# Fitting a helix to a charged protein face

The target, UPF0201 protein EU530_06060 from a Candidatus Lokiarchaeota archaeon, posed a problem of mixed chemistry. Its strands placed acidic and basic side chains beside aromatic and aliphatic ones, so a binder had to negotiate charge and shape together. All structures and binding outcomes here were computed, not measured.

Target sequence: MIKIELKVEVNPTEEPEKIIKVLKNFAEIDQDKIIIDTISDNYYLYTTTVEGRGSLQSLFSGLRSQRTVESARKHLMGKRREKNVSFMLNKQALFMNKFHFCHSPEESPMGPVWVRIESEDITRVLEYLVPHTIKGKPQEVNYLPE

Starting minibinder, 69 residues: SEEELEEELDDLEWEAEVALRVLERKIDEAFEAIKNGKDAEEAIEELFNDPIFQKYYSIMKRYNELKAQ

This is the structural model for those sequences.
């Protein structure tokens, strides 16, 4: 089972509704199941978990429409662990429905969106999401990861 | 098992990375309060009692215990 955990800061100067939109641009979430940790007055950490290949659909499509599959492959394969991969997305880019990877939290003003994808076969998931490219064209795999 | 240990270490690293980002904000706030005249010992005590600090400490303690095996 593919499981995805999302974490994002809600800073005092940010509107919570816009941060909810950021999360919704990643995947279909249940807003009522968002875990809210209060860091200090008007400063929160939102955590939510989504499951299944369908929760990768926006990322899958976004990388292809942006023509960034090759660079995303290099980034994600370099961060792969045995059963997971963790990465950061620029929060403001994701608000605009763009997927932009961060190499450090400071690259995303007011913090990134932290993403962890878990799978019993993470390599199979990553080959589906970010396959090899030829002249920038993804060489799509012939399977669907579970 | 070795696989279960690696998974727990990965989970702890993930949680630690996020917790550390948040903790850095709390540390900055404590130093700013000291610059503005708050007693340093009081500010440090409040930081150590903060739930975010305690969470980070427990994560790192568990991580180090597992790494020492």
């Amino acid at each position: 089972m593919i499981k995805i955990e999302l974490k994002v800061e809600v800073n005092p100067t940010e509107e919570p509704e816009k941060i909810i939109k950021v999360l919704k641009n990643f995947a279909e979430i249940d807003q009522d199941k968002i875990i809210i940790d209060t860091i200090s007055d008007n400063y929160y950490l939102y955590t939510t978990t989504v499951e299944g290949r369908g929760s990768l659909q926006s990322l899958f499509s976004g990388l292809r429409s942006q023509r960034t599959v090759e660079s995303a492959r290099k980034h994600l394969m370099g961060k792969r662990r045995e059963k997971n991969v963790s990465f950061m997305l620029n929060k403001q880019a994701l608000f605009m429905n763009k997927f932009h990877f961060c190499h450090s939290p400071e690259e995303s003003p007011m913090g990134p969106v932290w993403v962890r994808i878990e799978s019993e076969d993470i390599t199979r998931v990553l080959e589906y999401l970010v396959p090899h490219t030829i002249k920038g064209k993804p060489q799509e795999v012939n399977y669907l990861p579970e | 098992s070795e696989e279960e240990l690696e998974e727990e270490l990965d989970d702890l690293e993930w949680e630690a990375e996020v917790a550390l980002r948040v903790l850095e904000r709390k540390i900055d706030e404590a130093f700013e309060a000291i610059k503005n005249g708050k007693d340093a010992e009081e500010a440090i005590e409040e930081l150590f009692n903060d739930p975010i600090f305690q969470k980070y400490y427990s994560i790192m303690k568990r991580y180090n215990e597992l790494k020492a095996q």

Each variant was built on and compared with the template, the best design up to that point. Swaps always refer to the binder, and lie in its first helix unless noted.

## 1. p.Glu3Gln

Binder Glu3 formed a salt bridge with target loop residue Lys83 and lay near the like-charged target Glu120. With glutamine, predicted affinity held steady, and the template was kept. Gln3 still rested against Lys83, so losing an attraction and a repulsion together may have cancelled out.

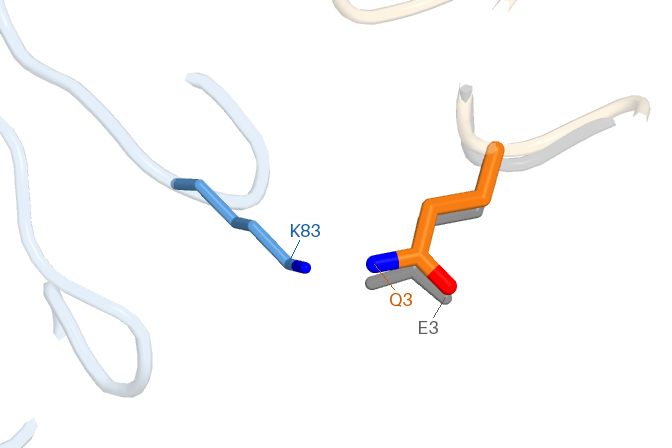
The p.Glu3Gln swap beside target Lys83, with the old side chain gray, the new one orange and target residues blue. In every panel, a dashed line is a polar contact in that particular model; the text goes by what most predictions agree on, which may be fewer bonds.

## 2. p.Trp14Phe

Binder Trp14 lay against target Lys7, Ser86, Trp114, Val115 and Arg116, and hydrogen-bonded to target Glu5. The modelled interaction got stronger, and this variant became the template. Phe14 kept all those neighbours without the hydrogen bond, while binder Asp11 settled against Arg116. The smaller, nonpolar ring probably fitted this strand surface better.

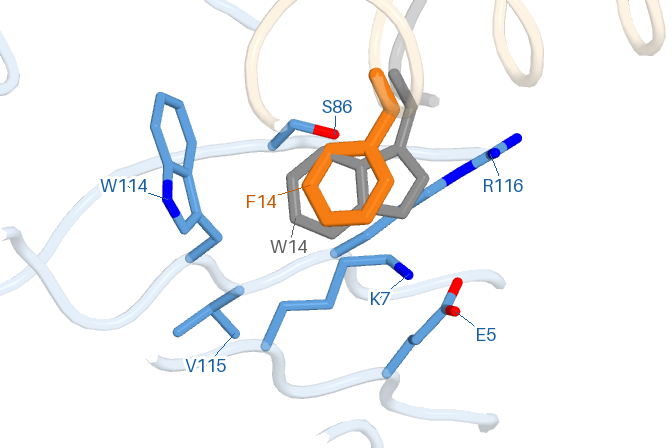
The p.Trp14Phe swap among target Glu5, Lys7, Ser86, Trp114, Val115 and Arg116.

## 3. p.Phe14Tyr

Binder Phe14 occupied that same patch, from target Glu5 across to Arg116. Adding a hydroxyl was predicted to impair binding severely, so phenylalanine stayed. Tyr14 lost touch with target Glu5 and Val115, and binder Asp11 packed less closely with Arg116. The hydroxyl may have found neither room nor a partner at the ring's tip.

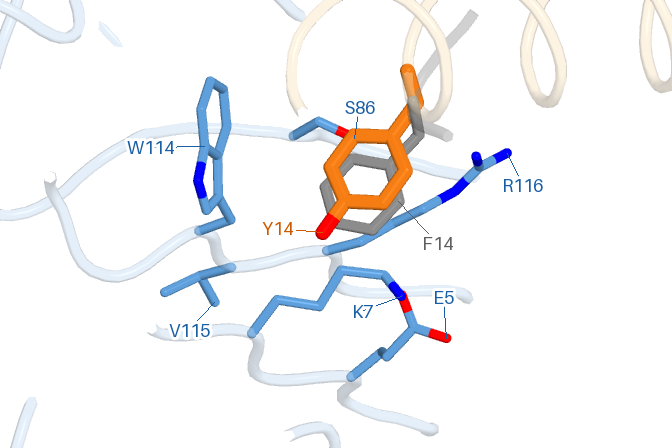
The p.Phe14Tyr swap with target Glu5, Lys7, Ser86, Trp114, Val115 and Arg116.

## 4. p.Val22Ala

Binder Val22 touched Ile39 on a target strand. Predicted affinity was essentially unchanged by alanine, and the template stood. Ala22 still reached Ile39, and binder Arg25 gained a hydrogen bond to target Tyr43. Valine's extra methyl groups apparently contributed little.

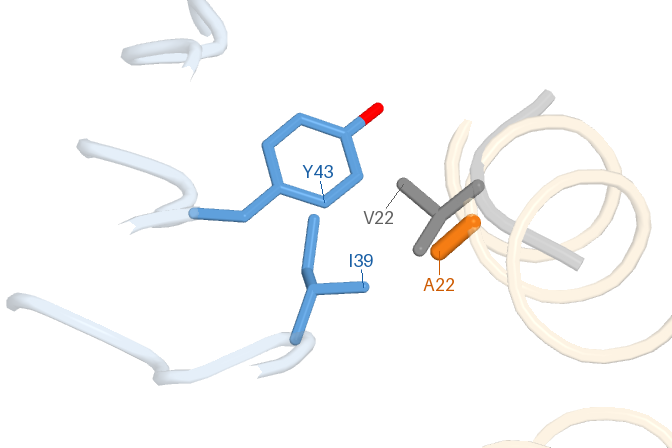
The p.Val22Ala swap near target Ile39 and Tyr43.

## 5. p.Val22Leu

Binder Val22, still in contact with target Ile39, was now lengthened. The variant was predicted to bind more tightly and became the template. Leu22 reached target Glu9 as well as Ile39, although binder Phe14 left target Glu5. Leucine probably filled space that neither valine nor alanine could, and it also suits a helix better than valine.

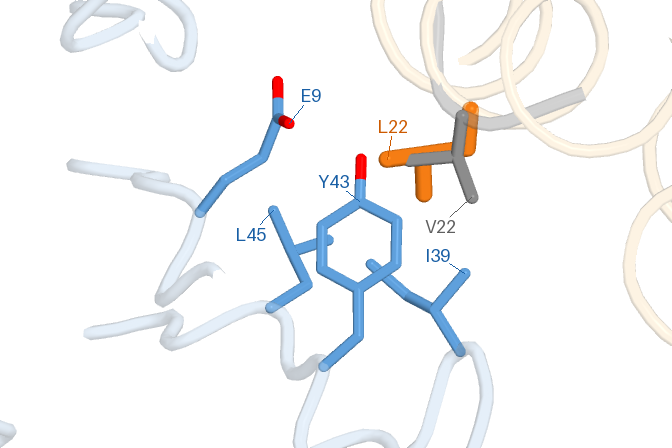
The p.Val22Leu swap with target Glu9, Ile39, Tyr43 and Leu45.

## 6. p.Phe14Arg

Binder Phe14 was nestled among target Lys7, Ser86, Trp114, Val115 and Arg116. With arginine, predicted affinity fell sharply, and the swap was dropped. The binder could not be placed reliably, so its new contacts were unknown. A positive charge between Lys7 and Arg116, replacing a well-fitted ring, was a plausible cause.

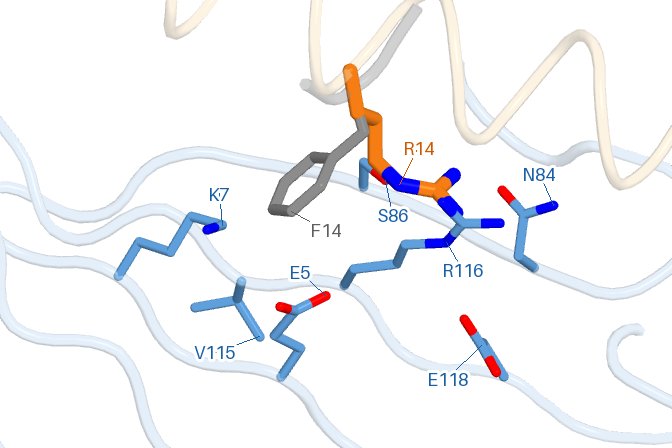
The p.Phe14Arg variant laid onto the earlier design's pose, near target Glu5, Lys7, Ser86 and Arg116.

## 7. p.Val18Pro

Binder Val18 sat against target Lys7, Leu45 and Trp114. The modelled interaction got weaker, and valine was retained. Pro18 kept only Trp114, and new contacts elsewhere did not compensate. Proline lacks the backbone NH that a helix needs, so distortion may have added to the lost packing.

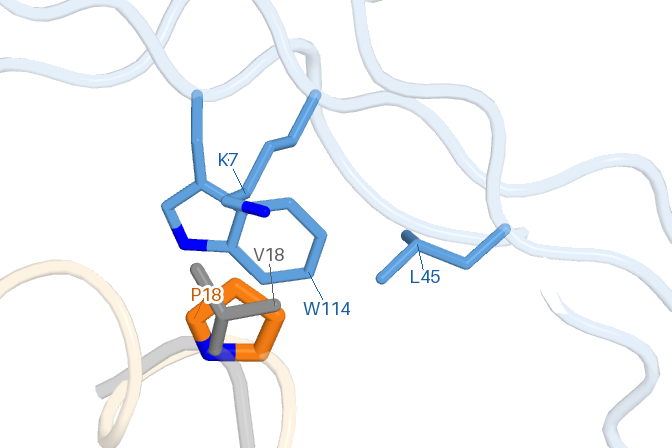
The p.Val18Pro swap facing target Lys7, Leu45 and Trp114.

## 8. p.Arg21Ala

Binder Arg21 lay along target Trp114 and formed a salt bridge with target Glu9. Alanine was predicted to impair binding and was not adopted. Ala21 touched target Pro105 and Trp114, while binder Arg25 moved against Glu9. The missing salt bridge and shorter side chain likely explained the loss.

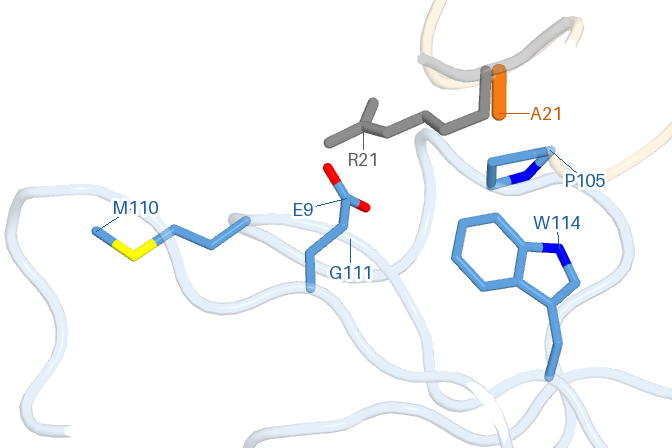
The p.Arg21Ala swap near target Glu9, Pro105 and Trp114.

## 9. p.Glu3Tyr + p.Glu6His + p.Lys26Asn

Binder Glu3 paired with target Lys83, binder Glu6 sat near the like-charged target Glu82, and binder Lys26 touched target Ile39 and hydrogen-bonded to its backbone. This variant was predicted to bind much more weakly and was discarded. Tyr3 and His6 hydrogen-bonded to Lys83 and Glu82 respectively, but Asn26 only grazed Ile39, and binder Glu7 lost its salt bridge to Lys83. Loosening both ends of the interface may have mattered, though no single swap could be blamed.

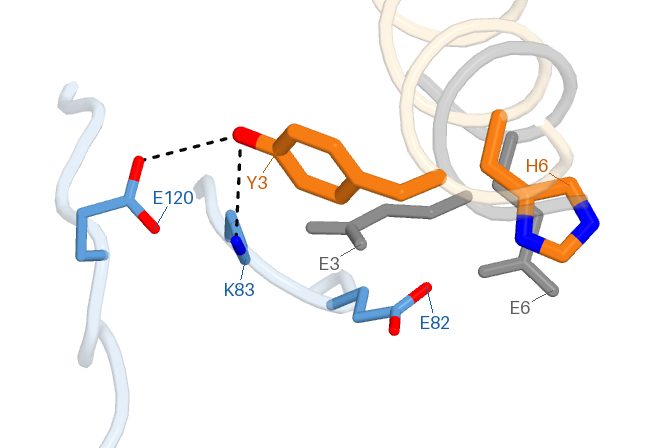
The p.Glu3Tyr + p.Glu6His swaps beside target Glu82, Lys83 and Glu120.

## 10. p.Asp10Leu

Binder Asp10 made a salt bridge with target Arg81 and a hydrogen bond with target Asn84. Predicted affinity fell with leucine, leaving the template unchanged. Leu10 merely leaned on Arg81. Nonpolar contact seemingly could not replace the carboxylate's polar bonds.

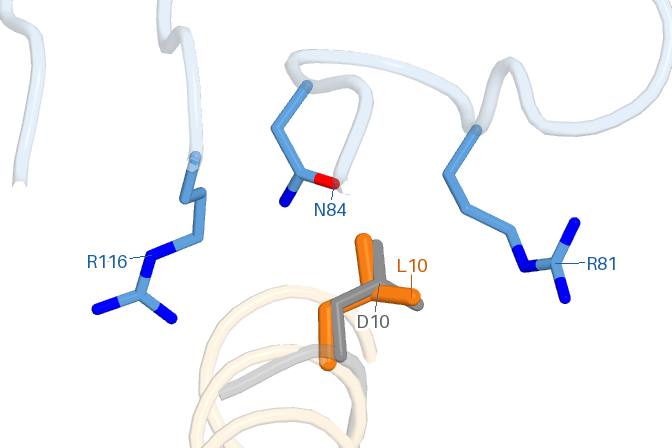
The p.Asp10Leu swap with target Arg81, Asn84 and Arg116.

## 11. p.Asp11Trp

Binder Asp11 formed a salt bridge with target Arg116 but lay close to acidic target Glu118. The modelled interaction stayed about as strong, so aspartate remained. Trp11 rested against Arg116, and binder Glu7 drew against target Lys83. Ring contact and relief from repulsion may have offset the lost salt bridge.

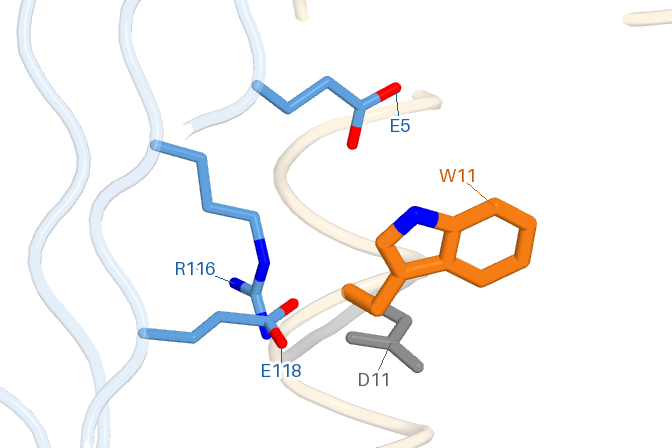
The p.Asp11Trp swap near target Glu5, Arg116 and Glu118.

## 12. p.Arg21Asn + p.Glu29Gln + p.Ile52Ser

Binder Arg21 engaged target Glu9 and Trp114. Binder Glu29 skimmed target Ser40 and Tyr43, and Ile52, in the binder's third helix, brushed target Ile39. Predicted affinity fell steeply, and none of the swaps was kept. Asn21 touched target Pro105 and Trp114 but lost Glu9, while Gln29 and Ser52 made no lasting target contact. The result agreed with variant 8, but the larger drop could not be assigned to position 21 alone.

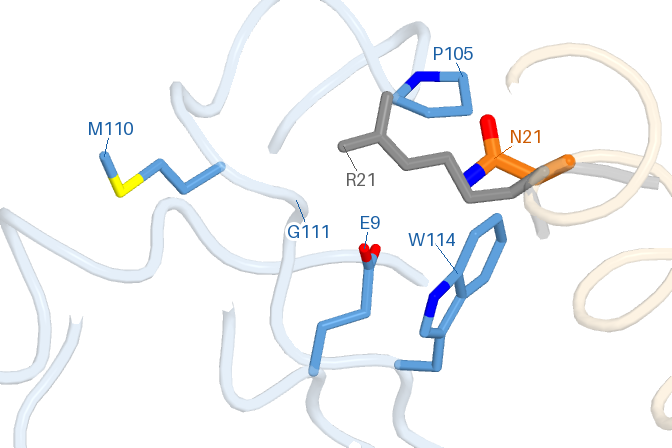
The p.Arg21Asn swap near target Glu9, Pro105 and Trp114.

## 13. p.Asp11Glu + p.Arg25His + p.Ile52Val

Binder Asp11 paired with target Arg116, and third-helix Ile52 brushed target Ile39. Binder Arg25 formed a salt bridge with target Glu9 and hydrogen bonds with target Asn11 and Tyr43. The combination was predicted to improve binding and became the template.

His25 hydrogen-bonded to Glu9 and Tyr43, Val52 settled onto Ile39, and Glu11 scarcely reached Arg116. Binder Glu7 exchanged its salt bridge with target Lys83 for hydrogen bonds to that residue's backbone and to target Asn84. The helix may have seated better overall, but the credit could not be divided among the swaps.

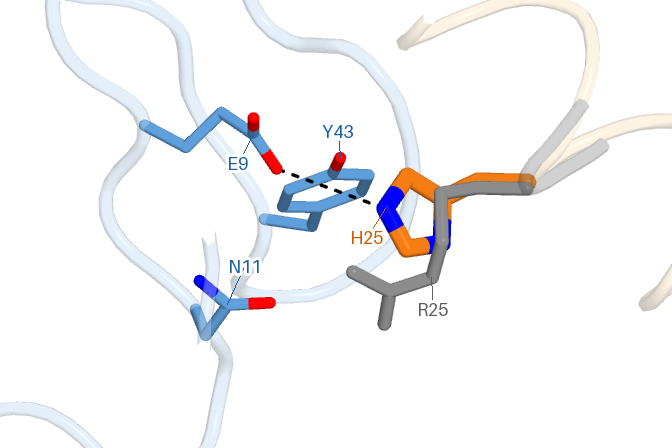
The p.Arg25His swap with target Glu9, Asn11 and Tyr43.

## 14. p.Glu17Tyr

Binder Glu17 made only glancing contact with target Trp114. The tyrosine variant was predicted to bind more weakly and was set aside. Tyr17 reached target Met88 and Pro105, but binder Glu7 lost its hydrogen bond to target Asn84. The ring may have nudged the helix, though the contacts gave no clear explanation.

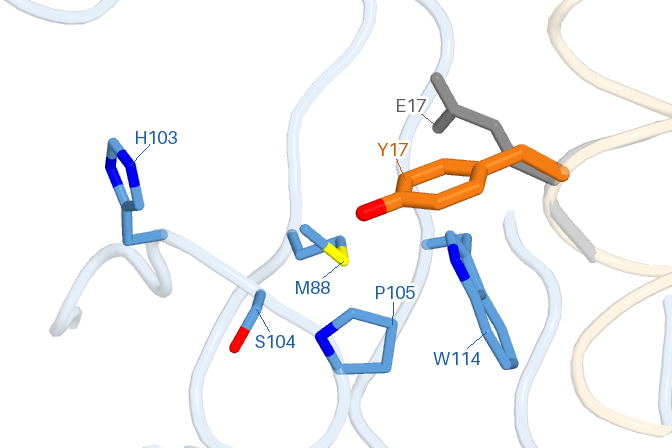
The p.Glu17Tyr swap near target Met88, Pro105 and Trp114.

## 15. p.Glu7Thr + p.Glu17Val + p.Arg21Tyr

Binder Glu7 bonded to target Lys83, Asn84 and Arg116, binder Glu17 skirted target Trp114, and binder Arg21 paired with target Glu9. The modelled interaction got weaker, so the template stood. Thr7 kept only faint contacts, Val17 met Trp114, and Tyr21 hydrogen-bonded to Glu9 while touching target Pro105 and Trp114. The new packing probably did not repay the lost polar network, although these swaps were not tested separately.

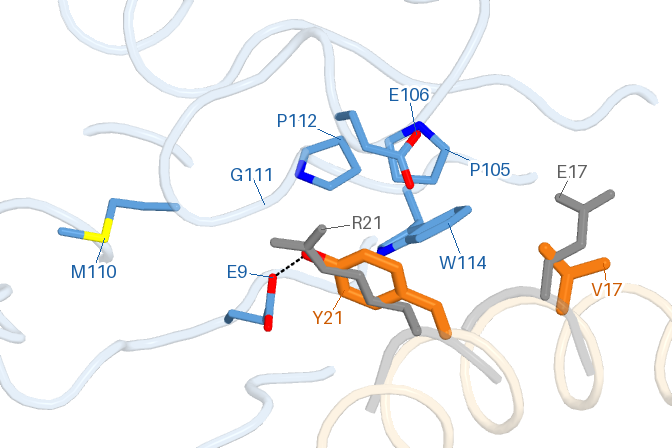
The p.Arg21Tyr + p.Glu17Val swaps near target Glu9, Pro105 and Trp114.

## 16. p.Glu17Ala + p.Val18Ala + p.Lys26Arg

Binder Glu17 lay at the edge of target Trp114, binder Val18 touched target Lys7, Leu45 and Trp114, and binder Lys26 bonded to the backbone of target Ile39. These swaps were predicted to impair binding greatly and were dropped. Both alanines touched Trp114, but Ala18 missed Lys7 and Leu45, as proline had. Arg26 met Ile39 without the hydrogen bond, and binder Glu29 lost its bond to target Ser40. Several losses may have added up.

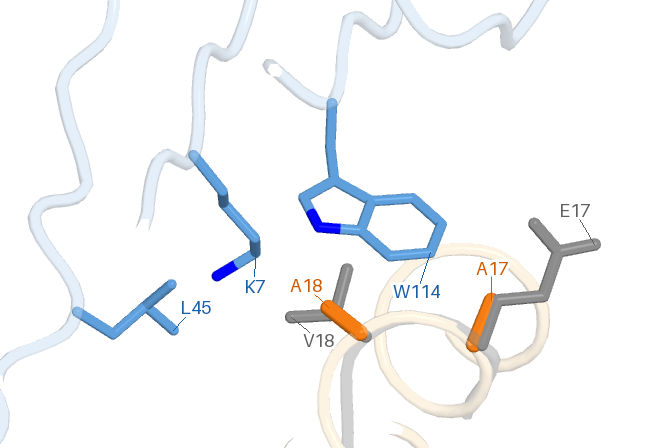
The p.Val18Ala + p.Glu17Ala swaps facing target Lys7, Leu45 and Trp114.

## What this target wants from a binder

The best design was variant 13, carrying p.Asp11Glu + p.Trp14Phe + p.Val22Leu + p.Arg25His + p.Ile52Val. It was predicted to bind far more tightly than the start, with a confidently modelled interface.

Final sequence: SEEELEEELDELEFEAEVALRLLEHKIDEAFEAIKNGKDAEEAIEELFNDPVFQKYYSIMKRYNELKAQ

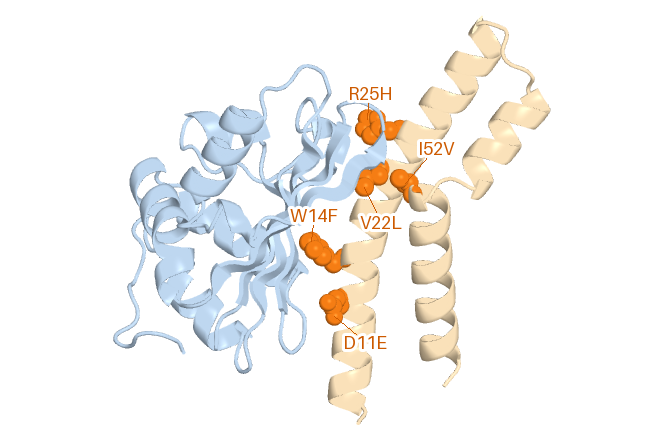
The final complex, with the target pale blue, the binder pale orange and side chains that differ from the start as orange spheres.

The predictions favored a nonpolar stripe along the binder's first helix: Phe14 between target Lys7, Trp114 and Arg116, Val18 reaching target Leu45, and Leu22 covering target Ile39. Around it, they favored acidic binder Asp10 facing target Arg81 and Asn84, and long, basic binder Arg21 pairing with target Glu9. Binder Glu7, His25, Lys26 and Val52 also made contacts in the best design, but were tested only in combinations. Binder positions 3 and 11 tolerated the loss of their charge.

The predictions argued against tyrosine or arginine at binder position 14, proline at 18, leucine at 10, alanine at 21 and tyrosine at 17. Overall, they favored closely fitted nonpolar side chains at the centre, with the flanking salt bridges to target Arg81 and Glu9 preserved.